Target: RmlC-like cupin from Annulohypoxylon (the sequence may be one domain of it): MAAKQLMTPPDIPVNLVRAKAGETFMLGTVQIRVMEDGSNTHDRLGTAEFIVPPNTDGPPKHWHEMHDETFLVLSGRMRFFIKDGGIVDCTEGDYVTVPVRSVHTWGTLDEGCKFPNTFTPAYYINYFKLLSQLSEAGKPMDKEINAKAMTYFATIGVD

Starting antibody Fv, heavy chain (HC) and light chain (LC), each numbered sequentially from its first residue: VH: EVQLVESGGGLVQPKGSLKLSCAASGFTFSKYNMNWVRQAPGKGLEWVARISKPRYEIATYYADSVKDRFTISRDDSQSMLYLQMNNLKTEDTAMYYCVRNGYPAGGFGYGGGGYYWGQGTLVTVSA VL: DIQMTQSTSSLSASLGDRVTISCRASQDVYNYLNWYQQKPDGTVKVLIYYASKLESGVPSRFSGSGSGTDYSLTISNLEQEDIATYFCQQLWGRPWTFGGGTKLEIK

Predicted starting complex, target first:
Amino acid sequence: MAAKQLMTPPDIPVNLVRAKAGETFMLGTVQIRVMEDGSNTHDRLGTAEFIVPPNTDGPPKHWHEMHDETFLVLSGRMRFFIKDGGIVDCTEGDYVTVPVRSVHTWGTLDEGCKFPNTFTPAYYINYFKLLSQLSEAGKPMDKEINAKAMTYFATIGVD
Amino acid sequence: EVQLVESGGGLVQPKGSLKLSCAASGFTFSKYNMNWVRQAPGKGLEWVARISKPRYEIATYYADSVKDRFTISRDDSQSMLYLQMNNLKTEDTAMYYCVRNGYPAGGFGYGGGGYYWGQGTLVTVSA
Amino acid sequence: DIQMTQSTSSLSASLGDRVTISCRASQDVYNYLNWYQQKPDGTVKVLIYYASKLESGVPSRFSGSGSGTDYSLTISNLEQEDIATYFCQQLWGRPWTFGGGTKLEIK
Repeated sequence: MAAKQLMTPPDIPVNLVRAKAGETFMLGTVQIRVMEDGSNTHDRLGTAEFIVPPNTDGPPKHWHEMHDETFLVLSGRMRFFIKDGGIVDCTEGDYVTVPVRSVHTWGTLDEGCKFPNTFTPAYYINYFKLLSQLSEAGKPMDKEINAKAMTYFATIGVD
Repeated sequence: EVQLVESGGGLVQPKGSLKLSCAASGFTFSKYNMNWVRQAPGKGLEWVARISKPRYEIATYYADSVKDRFTISRDDSQSMLYLQMNNLKTEDTAMYYCVRNGYPAGGFGYGGGGYYWGQGTLVTVSA
Repeated sequence: DIQMTQSTSSLSASLGDRVTISCRASQDVYNYLNWYQQKPDGTVKVLIYYASKLESGVPSRFSGSGSGTDYSLTISNLEQEDIATYFCQQLWGRPWTFGGGTKLEIK
């Protein structure tokens, strides 16, 4: 009796987000679809899909003190800028892991891209929600406002 | 006020060359990708070429119909865009427009808006 | 290449009418689409960017809608100055192609 109860399968639901479902918002012209905000994972993991048009500058070059993140390119072309002037172009099927404290940024040139961006822990998705809400409220997205938001989310700009 | 003023159009014979210029003012030229778009008489609009801003590296892109014959370039110190057109063909006859891209997206600021077209310069390629 | 189709090449309407101009893409362009107005003298202005956002200085009688592959420009309360040719352009994939245009005439 006791041994059977110790081996009872947990009752934690599997969560499905269908294609095109989930909370969506804009960050400038970048489209973001939240597929897991961390509420189902006790903040251990969060994921949002990004659709990035051509001619997009990503964030300033930076690193994160508190999270790892991953990129899986589903379509298009995404350029990563890494330490020591490294440049890596990523296309469909390419996978990038950015560990805690890894200096990076990204952007697009002549092609847009689509990728899920996964965060461990999930909290960092709230950075994008904050920036989107400030943009929608008519507040300008200037350097000082973004720098304060980055610091609040343990994200440190290089330049 | 944003202004784009094209010049350098004219009459040229087939296999000839012509260089178009676009003088930009009223905005920080070096922060924008720039394009040439053309319209043949009685026809629709056709994208011809794009040149990126120099934030990373300068990249150029061409429509297949003009690749290896046309060269897009920019001089950010003078706020000038250029289109060098070589080995011209009668089908290159068109009004050529200088077109600024909208505000850069993905800097996590406001995106979209701010596309601007010049008045155009006419190129006629005729024997 | 992404093909942009404006199935109506010419359209006639009366002053004060509501007119809708369609644009269809051969694949999803994720709302990265502009609408332009070309006046008879050849001048071109952007009206709508990102499928539905009104460019600064453009009258609110212009609006854009759609998603995926199907997009529309709507002009409400037509005015004489709206006599023009209207083009869509996708901005998702190189080459950044235009629709064939829709010429609007006032009858």

Both the structures and the effects of mutations described here are computed by a structure prediction model, not measured, and real binding may differ.

## A105S in HC

The first candidate changes one CDR-H3 residue, A105S in HC, and is predicted to be tolerated, with binding about the same as the parent sequence. A105 sits against the target's loop residue T29, and S105 keeps that contact. Serine is only slightly larger than alanine, which probably explains why so little changes. With no gain to carry forward, the parent sequence keeps A105.

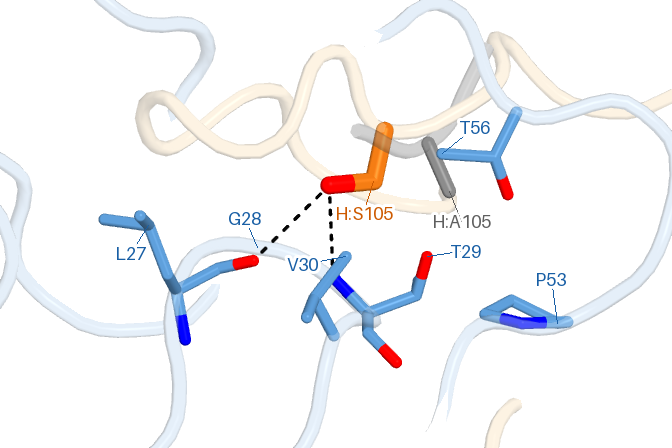
A105S in HC, with the old side chain in gray, the new one in orange and the target's residues, including T29 and G28, in blue. Throughout, dashed lines are the polar contacts of just the one model drawn; only those that persist from model to model count as bonds in the text.

## R50K in HC + Y50K in LC

This candidate combines a CDR-H2 mutation, R50K in HC, with a CDR-L2 mutation, Y50K in LC. The pair is disfavored by the calculation. In HC, residue 50 only grazes the target's N55, before and after. The visible change is in LC: Y50 lies against the target's M26 and Q31 and H-bonds to Q31, whereas K50 reaches only the backbone of G28. Losing the aromatic ring's contacts may be part of the cost, but the two mutations were not separated. Neither is kept.

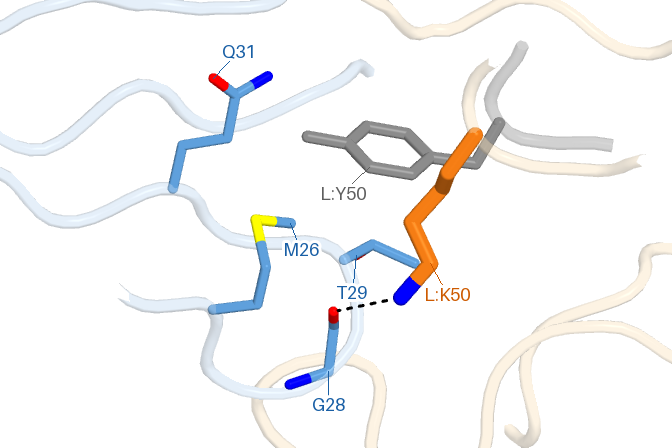
Y50K in LC, shown with the target's M26, G28, T29 and Q31.

## G106R in HC

Here a CDR-H3 glycine becomes a long, charged residue: G106R in HC. The modelled interface deteriorates badly. G106 lies close to the target's T29, V30, T56, D57 and G58 without making much contact with any of them. The model cannot place R106 reliably, so its contacts are unknown. A likely reason is size, since glycine has no side chain and arginine has a long one to accommodate. The parent sequence stays as it was.

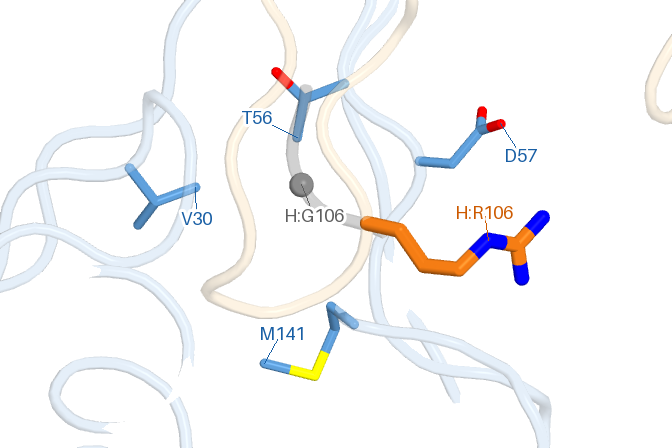
G106R in HC, with the variant laid onto the earlier design's pose, near the target's V30, T56, D57 and M141.

## G106Q in HC

The same CDR-H3 position is now given a polar, uncharged side chain, G106Q in HC. Predicted binding is weaker than for the parent sequence, though the drop is not as large as with arginine. Q106 is not placed with confidence either, so no specific contact can be blamed. Since a neutral residue also fails, charge alone is unlikely to be the problem; bulk remains the simpler inference. G106 is retained.

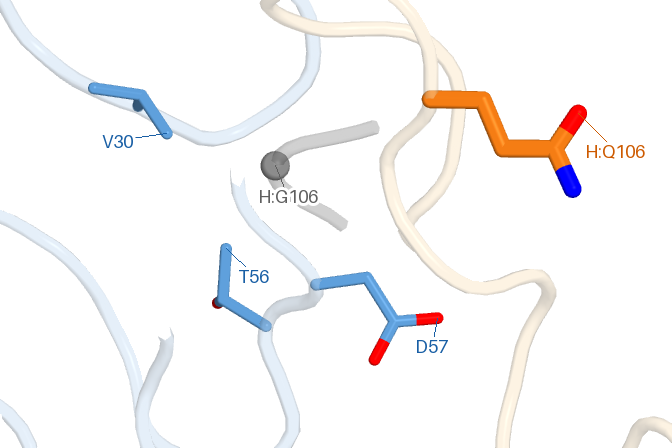
G106Q in HC, with the variant laid onto the earlier design's pose, near the target's V30, T56 and D57.

## Y32A in LC

In CDR-L1, the mutation Y32A in LC cuts a large aromatic residue back to a methyl group, and it is predicted to bind worse. Y32 is well connected: it lies against the target's T29, Q31, I51 and P53, and H-bonds to Q31 and to the backbone of T29 and I51. Alanine has neither the ring nor the hydroxyl needed for these contacts, which probably accounts for the loss, although the new pose is itself uncertain. Y32 stays.

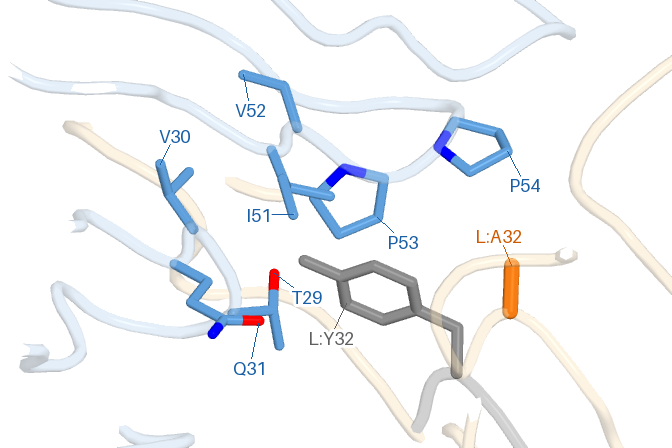
Y32A in LC, shown with the target's T29, Q31, I51, P53 and neighboring residues.

## Y110F in HC + Y30E in LC

This candidate joins a CDR-H3 mutation, Y110F in HC, to a CDR-L1 mutation, Y30E in LC. Together they are predicted to be advantageous. Y110 touches only S135 on a target helix, while F110 also reaches L27, G28, L131 and M141. In LC, E30 keeps the backbone H-bond to Q31 and the contact with I51 that Y30 had, and adds a salt bridge with K114. Greasy contact on one side and paired charges on the other both make chemical sense, but the calculation does not say how much each contributes. Both mutations enter the parent sequence.

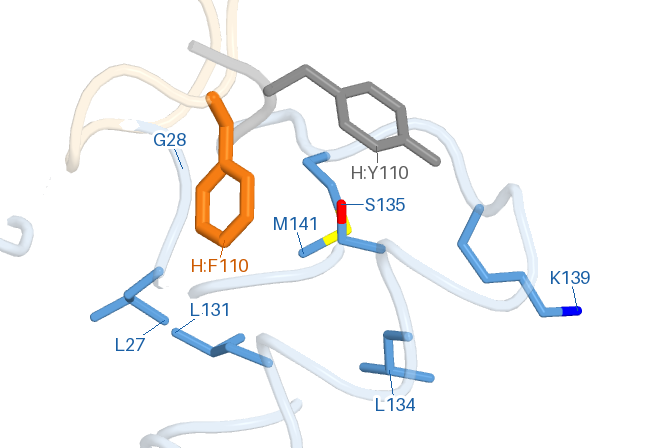
Y110F in HC, shown with the target's L27, G28, L131, S135, M141 and nearby residues.

## A105G in HC

In the updated parent sequence, CDR-H3 now receives A105G in HC. This is predicted to be strongly damaging. A105 makes only slight contact with the target's M141, and G105 has no reliable placement, so lost contacts do not explain the size of the effect. One possibility is that glycine makes the loop more flexible. The parent sequence keeps A105.

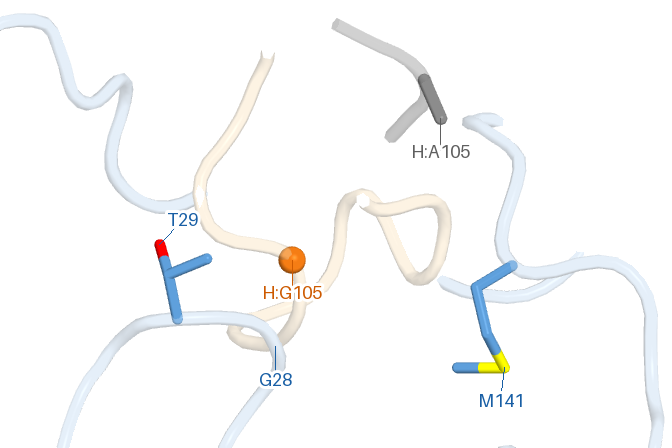
A105G in HC, with the variant laid onto the earlier design's pose, near the target's G28, T29 and M141.

## K31E in HC

In CDR-H1, the mutation K31E in HC reverses a charge, and the modelled interface improves. K31 has no stable partner on the target. E31 forms a salt bridge with K143, on a target helix. The likely reason is simple electrostatics: a lysine near K143 would be repelled, while a glutamate is attracted. K31E joins Y110F and Y30E in the parent sequence.

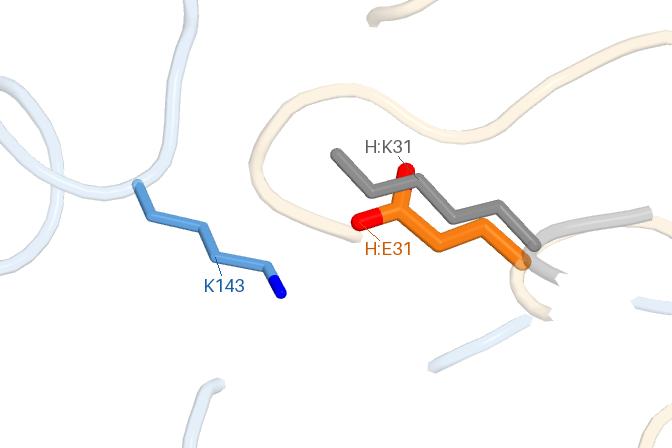
K31E in HC, shown with the target's K143.

## A105G in HC, with E31 present

A105G in HC is tried again, this time in the parent sequence that carries K31E. Once more the calculation disfavors it by a wide margin. A105 comes near M141, D142 and K143 on the target but makes little of any of them, and G105 has no lasting contact. The same inference holds, that added flexibility in CDR-H3 is costly, and the effect does not depend on which residue occupies position 31. A105 remains.

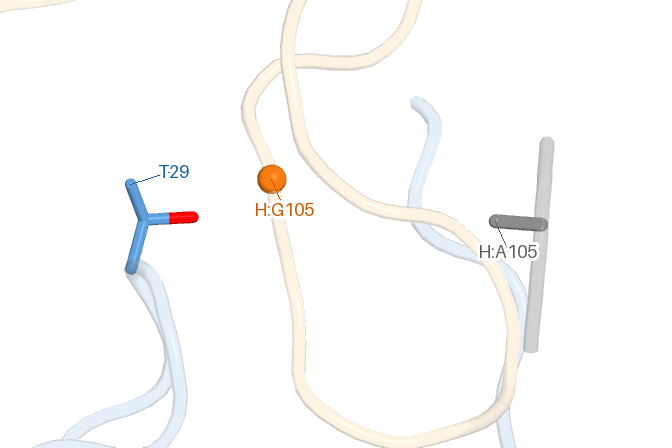
A105G in HC, with the old binder laid onto the new pose, near the target's T29.

## Y103I in HC

Y103I in HC replaces a CDR-H3 aromatic with a branched aliphatic residue, and predicted binding is much weaker. Y103 rests against the target's loop residues T29 and N55; I103 holds onto neither. Further along the loop, G106 loses its backbone H-bond with M141 and F108 loses its contact with L131. Isoleucine lacks tyrosine's ring and hydroxyl, so it probably cannot fill the same role beside these polar residues. The mutation is not carried forward.

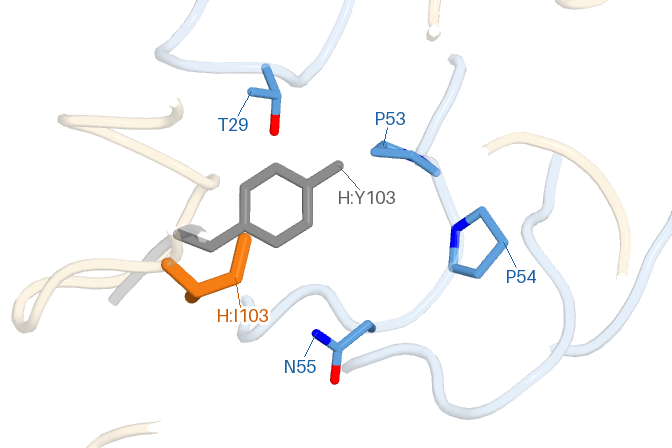
Y103I in HC, shown with the target's T29, P53, P54 and N55.

## P54R in HC

In CDR-H2, P54R in HC introduces a long basic side chain. It is predicted to bind worse, even though it gains contacts. P54 has no stable partner, while R54 touches N55, forms a salt bridge with D57 and H-bonds to the backbone of T56 and T108. But the whole pose shifts, and the salt bridges that K53 and R55 made with D57 disappear, as does the one between E31 and K143. Perhaps the new arginine merely competes for an acid that is already well paired. P54 is kept.

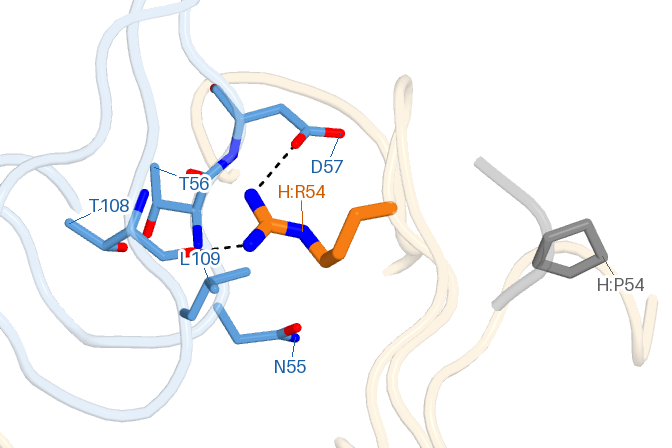
P54R in HC, with the old binder laid onto the new pose, near the target's N55, T56, D57, T108 and L109.

## K53H + G106N in HC

Two HC mutations come together here, K53H in CDR-H2 and G106N in CDR-H3, and the modelled interface deteriorates. H53 exchanges K53's salt bridge with D57 for an H-bond. N106 gives up the backbone H-bonds that G106 makes with M141 and N146, and only brushes D57. The E31 salt bridge with K143 is lost too. A side chain at 106 may again be hard to accommodate, but the share of blame due to K53H is unknown. Neither mutation is kept.

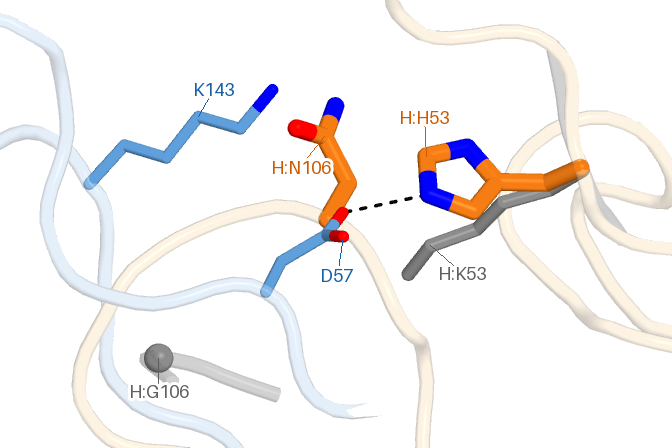
G106N and K53H in HC, with the old binder laid onto the new pose, near the target's D57 and K143.

## Y32F in LC

Y32F in LC removes just a hydroxyl from the CDR-L1 tyrosine. It is predicted to be severely damaging. F32 still lies against I51 and P53, and now V52, but the H-bonds to Q31 and to the backbone of T29 and I51 are gone. Nearby, E30 loses its backbone H-bond to Q31. The ring alone is evidently not enough in the model, which suggests that the hydroxyl matters at this polar edge. Y32 stays in the parent sequence.

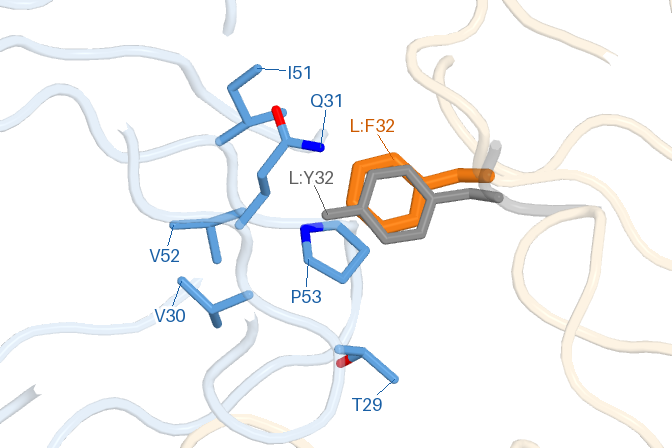
Y32F in LC, shown with the target's T29, V30, Q31, I51, V52 and P53.

## F108I in HC

F108I in HC trades a CDR-H3 aromatic for a smaller aliphatic residue, and the calculation disfavors it. F108 is buried among the target's L27, V30, G58, P59, W106, F128 and L131, with backbone H-bonds to T29 and D57. I108 retains only the contact with L27, and the pose shifts, costing G106 its backbone H-bonds as well. Isoleucine is probably too small to fill the space left by the ring. F108 is retained.

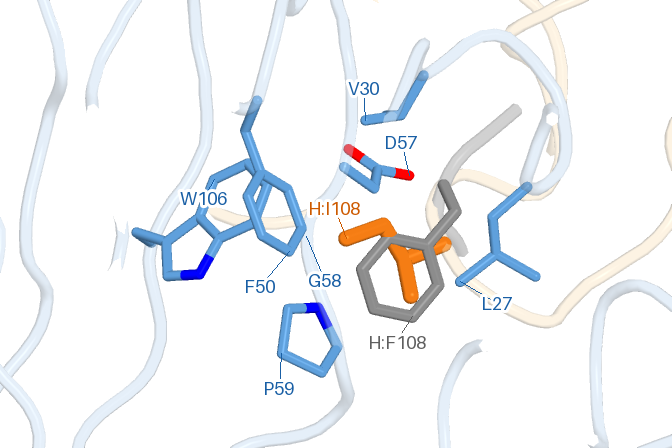
F108I in HC, shown with the target's L27, V30, F50, D57, G58, P59 and W106.

## Y50D in LC

Position 50 of CDR-L2 returns with an acidic residue, Y50D in LC, and predicted binding is stronger. The contacts tell a mixed story. Y50's contacts with M26 and Q31 are lost, as is the E31 salt bridge with K143. In exchange, D50 H-bonds to T29, Y103 in HC also H-bonds to T29, and K53 in LC H-bonds to the backbone of G28. A short polar side chain may suit this polar loop, but the contacts alone do not settle why the balance is favorable. Y50D is carried forward.

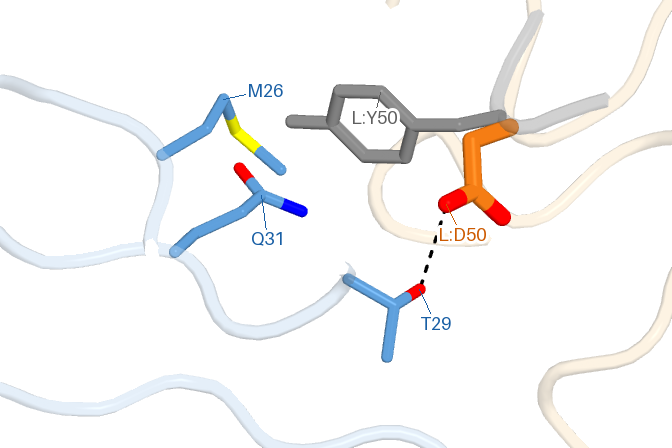
Y50D in LC, shown with the target's M26, T29 and Q31.

## F108L in HC

F108L in HC puts a different aliphatic residue in the CDR-H3 pocket, and it is predicted to bind worse than the parent sequence. L108 still touches L27, G58 and P59, but loses V30, W106, L131 and the backbone H-bonds with T29 and D57. The pose shifts, and N33 loses its H-bond to N55. As with isoleucine, the missing aromatic ring is the likeliest cause. F108 remains.

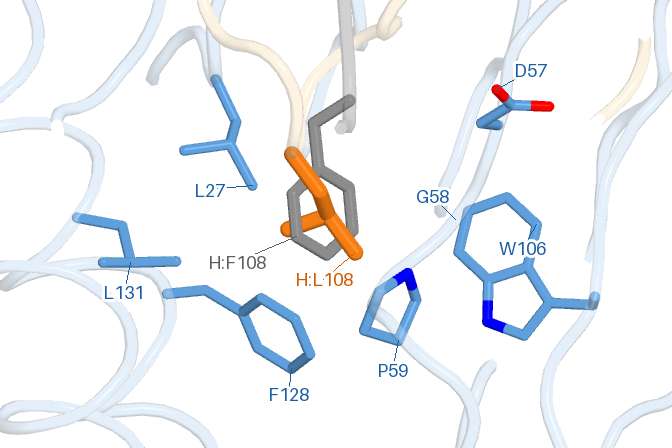
F108L in HC, shown with the target's L27, D57, G58, P59, W106, F128 and L131.

## The best design

The best design carries K31E and Y110F in HC, and Y30E and Y50D in LC. It is predicted to bind far better than the starting antibody.

Best design: VH: EVQLVESGGGLVQPKGSLKLSCAASGFTFSEYNMNWVRQAPGKGLEWVARISKPRYEIATYYADSVKDRFTISRDDSQSMLYLQMNNLKTEDTAMYYCVRNGYPAGGFGFGGGGYYWGQGTLVTVSA VL: DIQMTQSTSSLSASLGDRVTISCRASQDVENYLNWYQQKPDGTVKVLIYDASKLESGVPSRFSGSGSGTDYSLTISNLEQEDIATYFCQQLWGRPWTFGGGTKLEIK

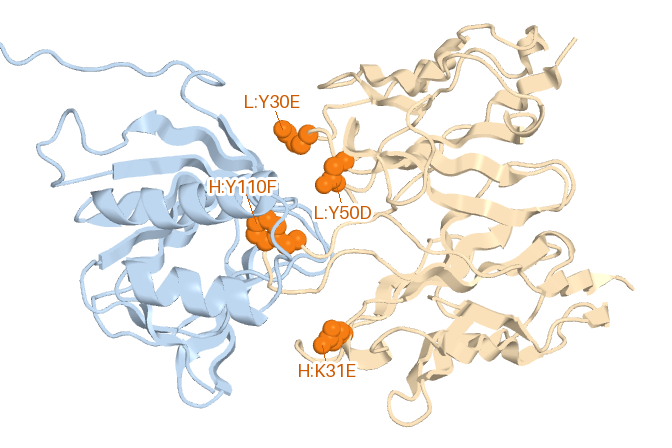
The whole final complex, with the target in pale blue, the binder in pale orange and the side chains that differ from the start as orange spheres.

## What this target wants from a binder

The predictions favor a CDR-H3 with an aromatic anchor. F108 in HC fills a greasy pocket around L27, P59 and W106, and both aliphatic replacements weaken it. F110 appears to extend that contact toward L131 and M141, though it was tested only alongside Y30E. Y103 should stay aromatic rather than become isoleucine. Between these residues the loop is exacting: position 106 favors glycine over arginine or glutamine, with asparagine doubtful too, and position 105 accepts alanine or serine but not glycine.

On the light chain, Y32 needs both its ring and its hydroxyl. Position 50 favors aspartate over tyrosine, while lysine looks poor, though it was tested only together with R50K in HC.

Charge should complement the target. Acids suit the lysines: E30 in LC pairs with K114, and E31 in HC helps when introduced, although its salt bridge with K143 is absent from the final model. Bases suit the acids, with K53 and R55 in HC pairing with D57, and R94 in LC with D110. Adding yet another base beside D57, as P54R does, is best avoided: more contacts do not guarantee better predicted binding if the pose has to move to make them.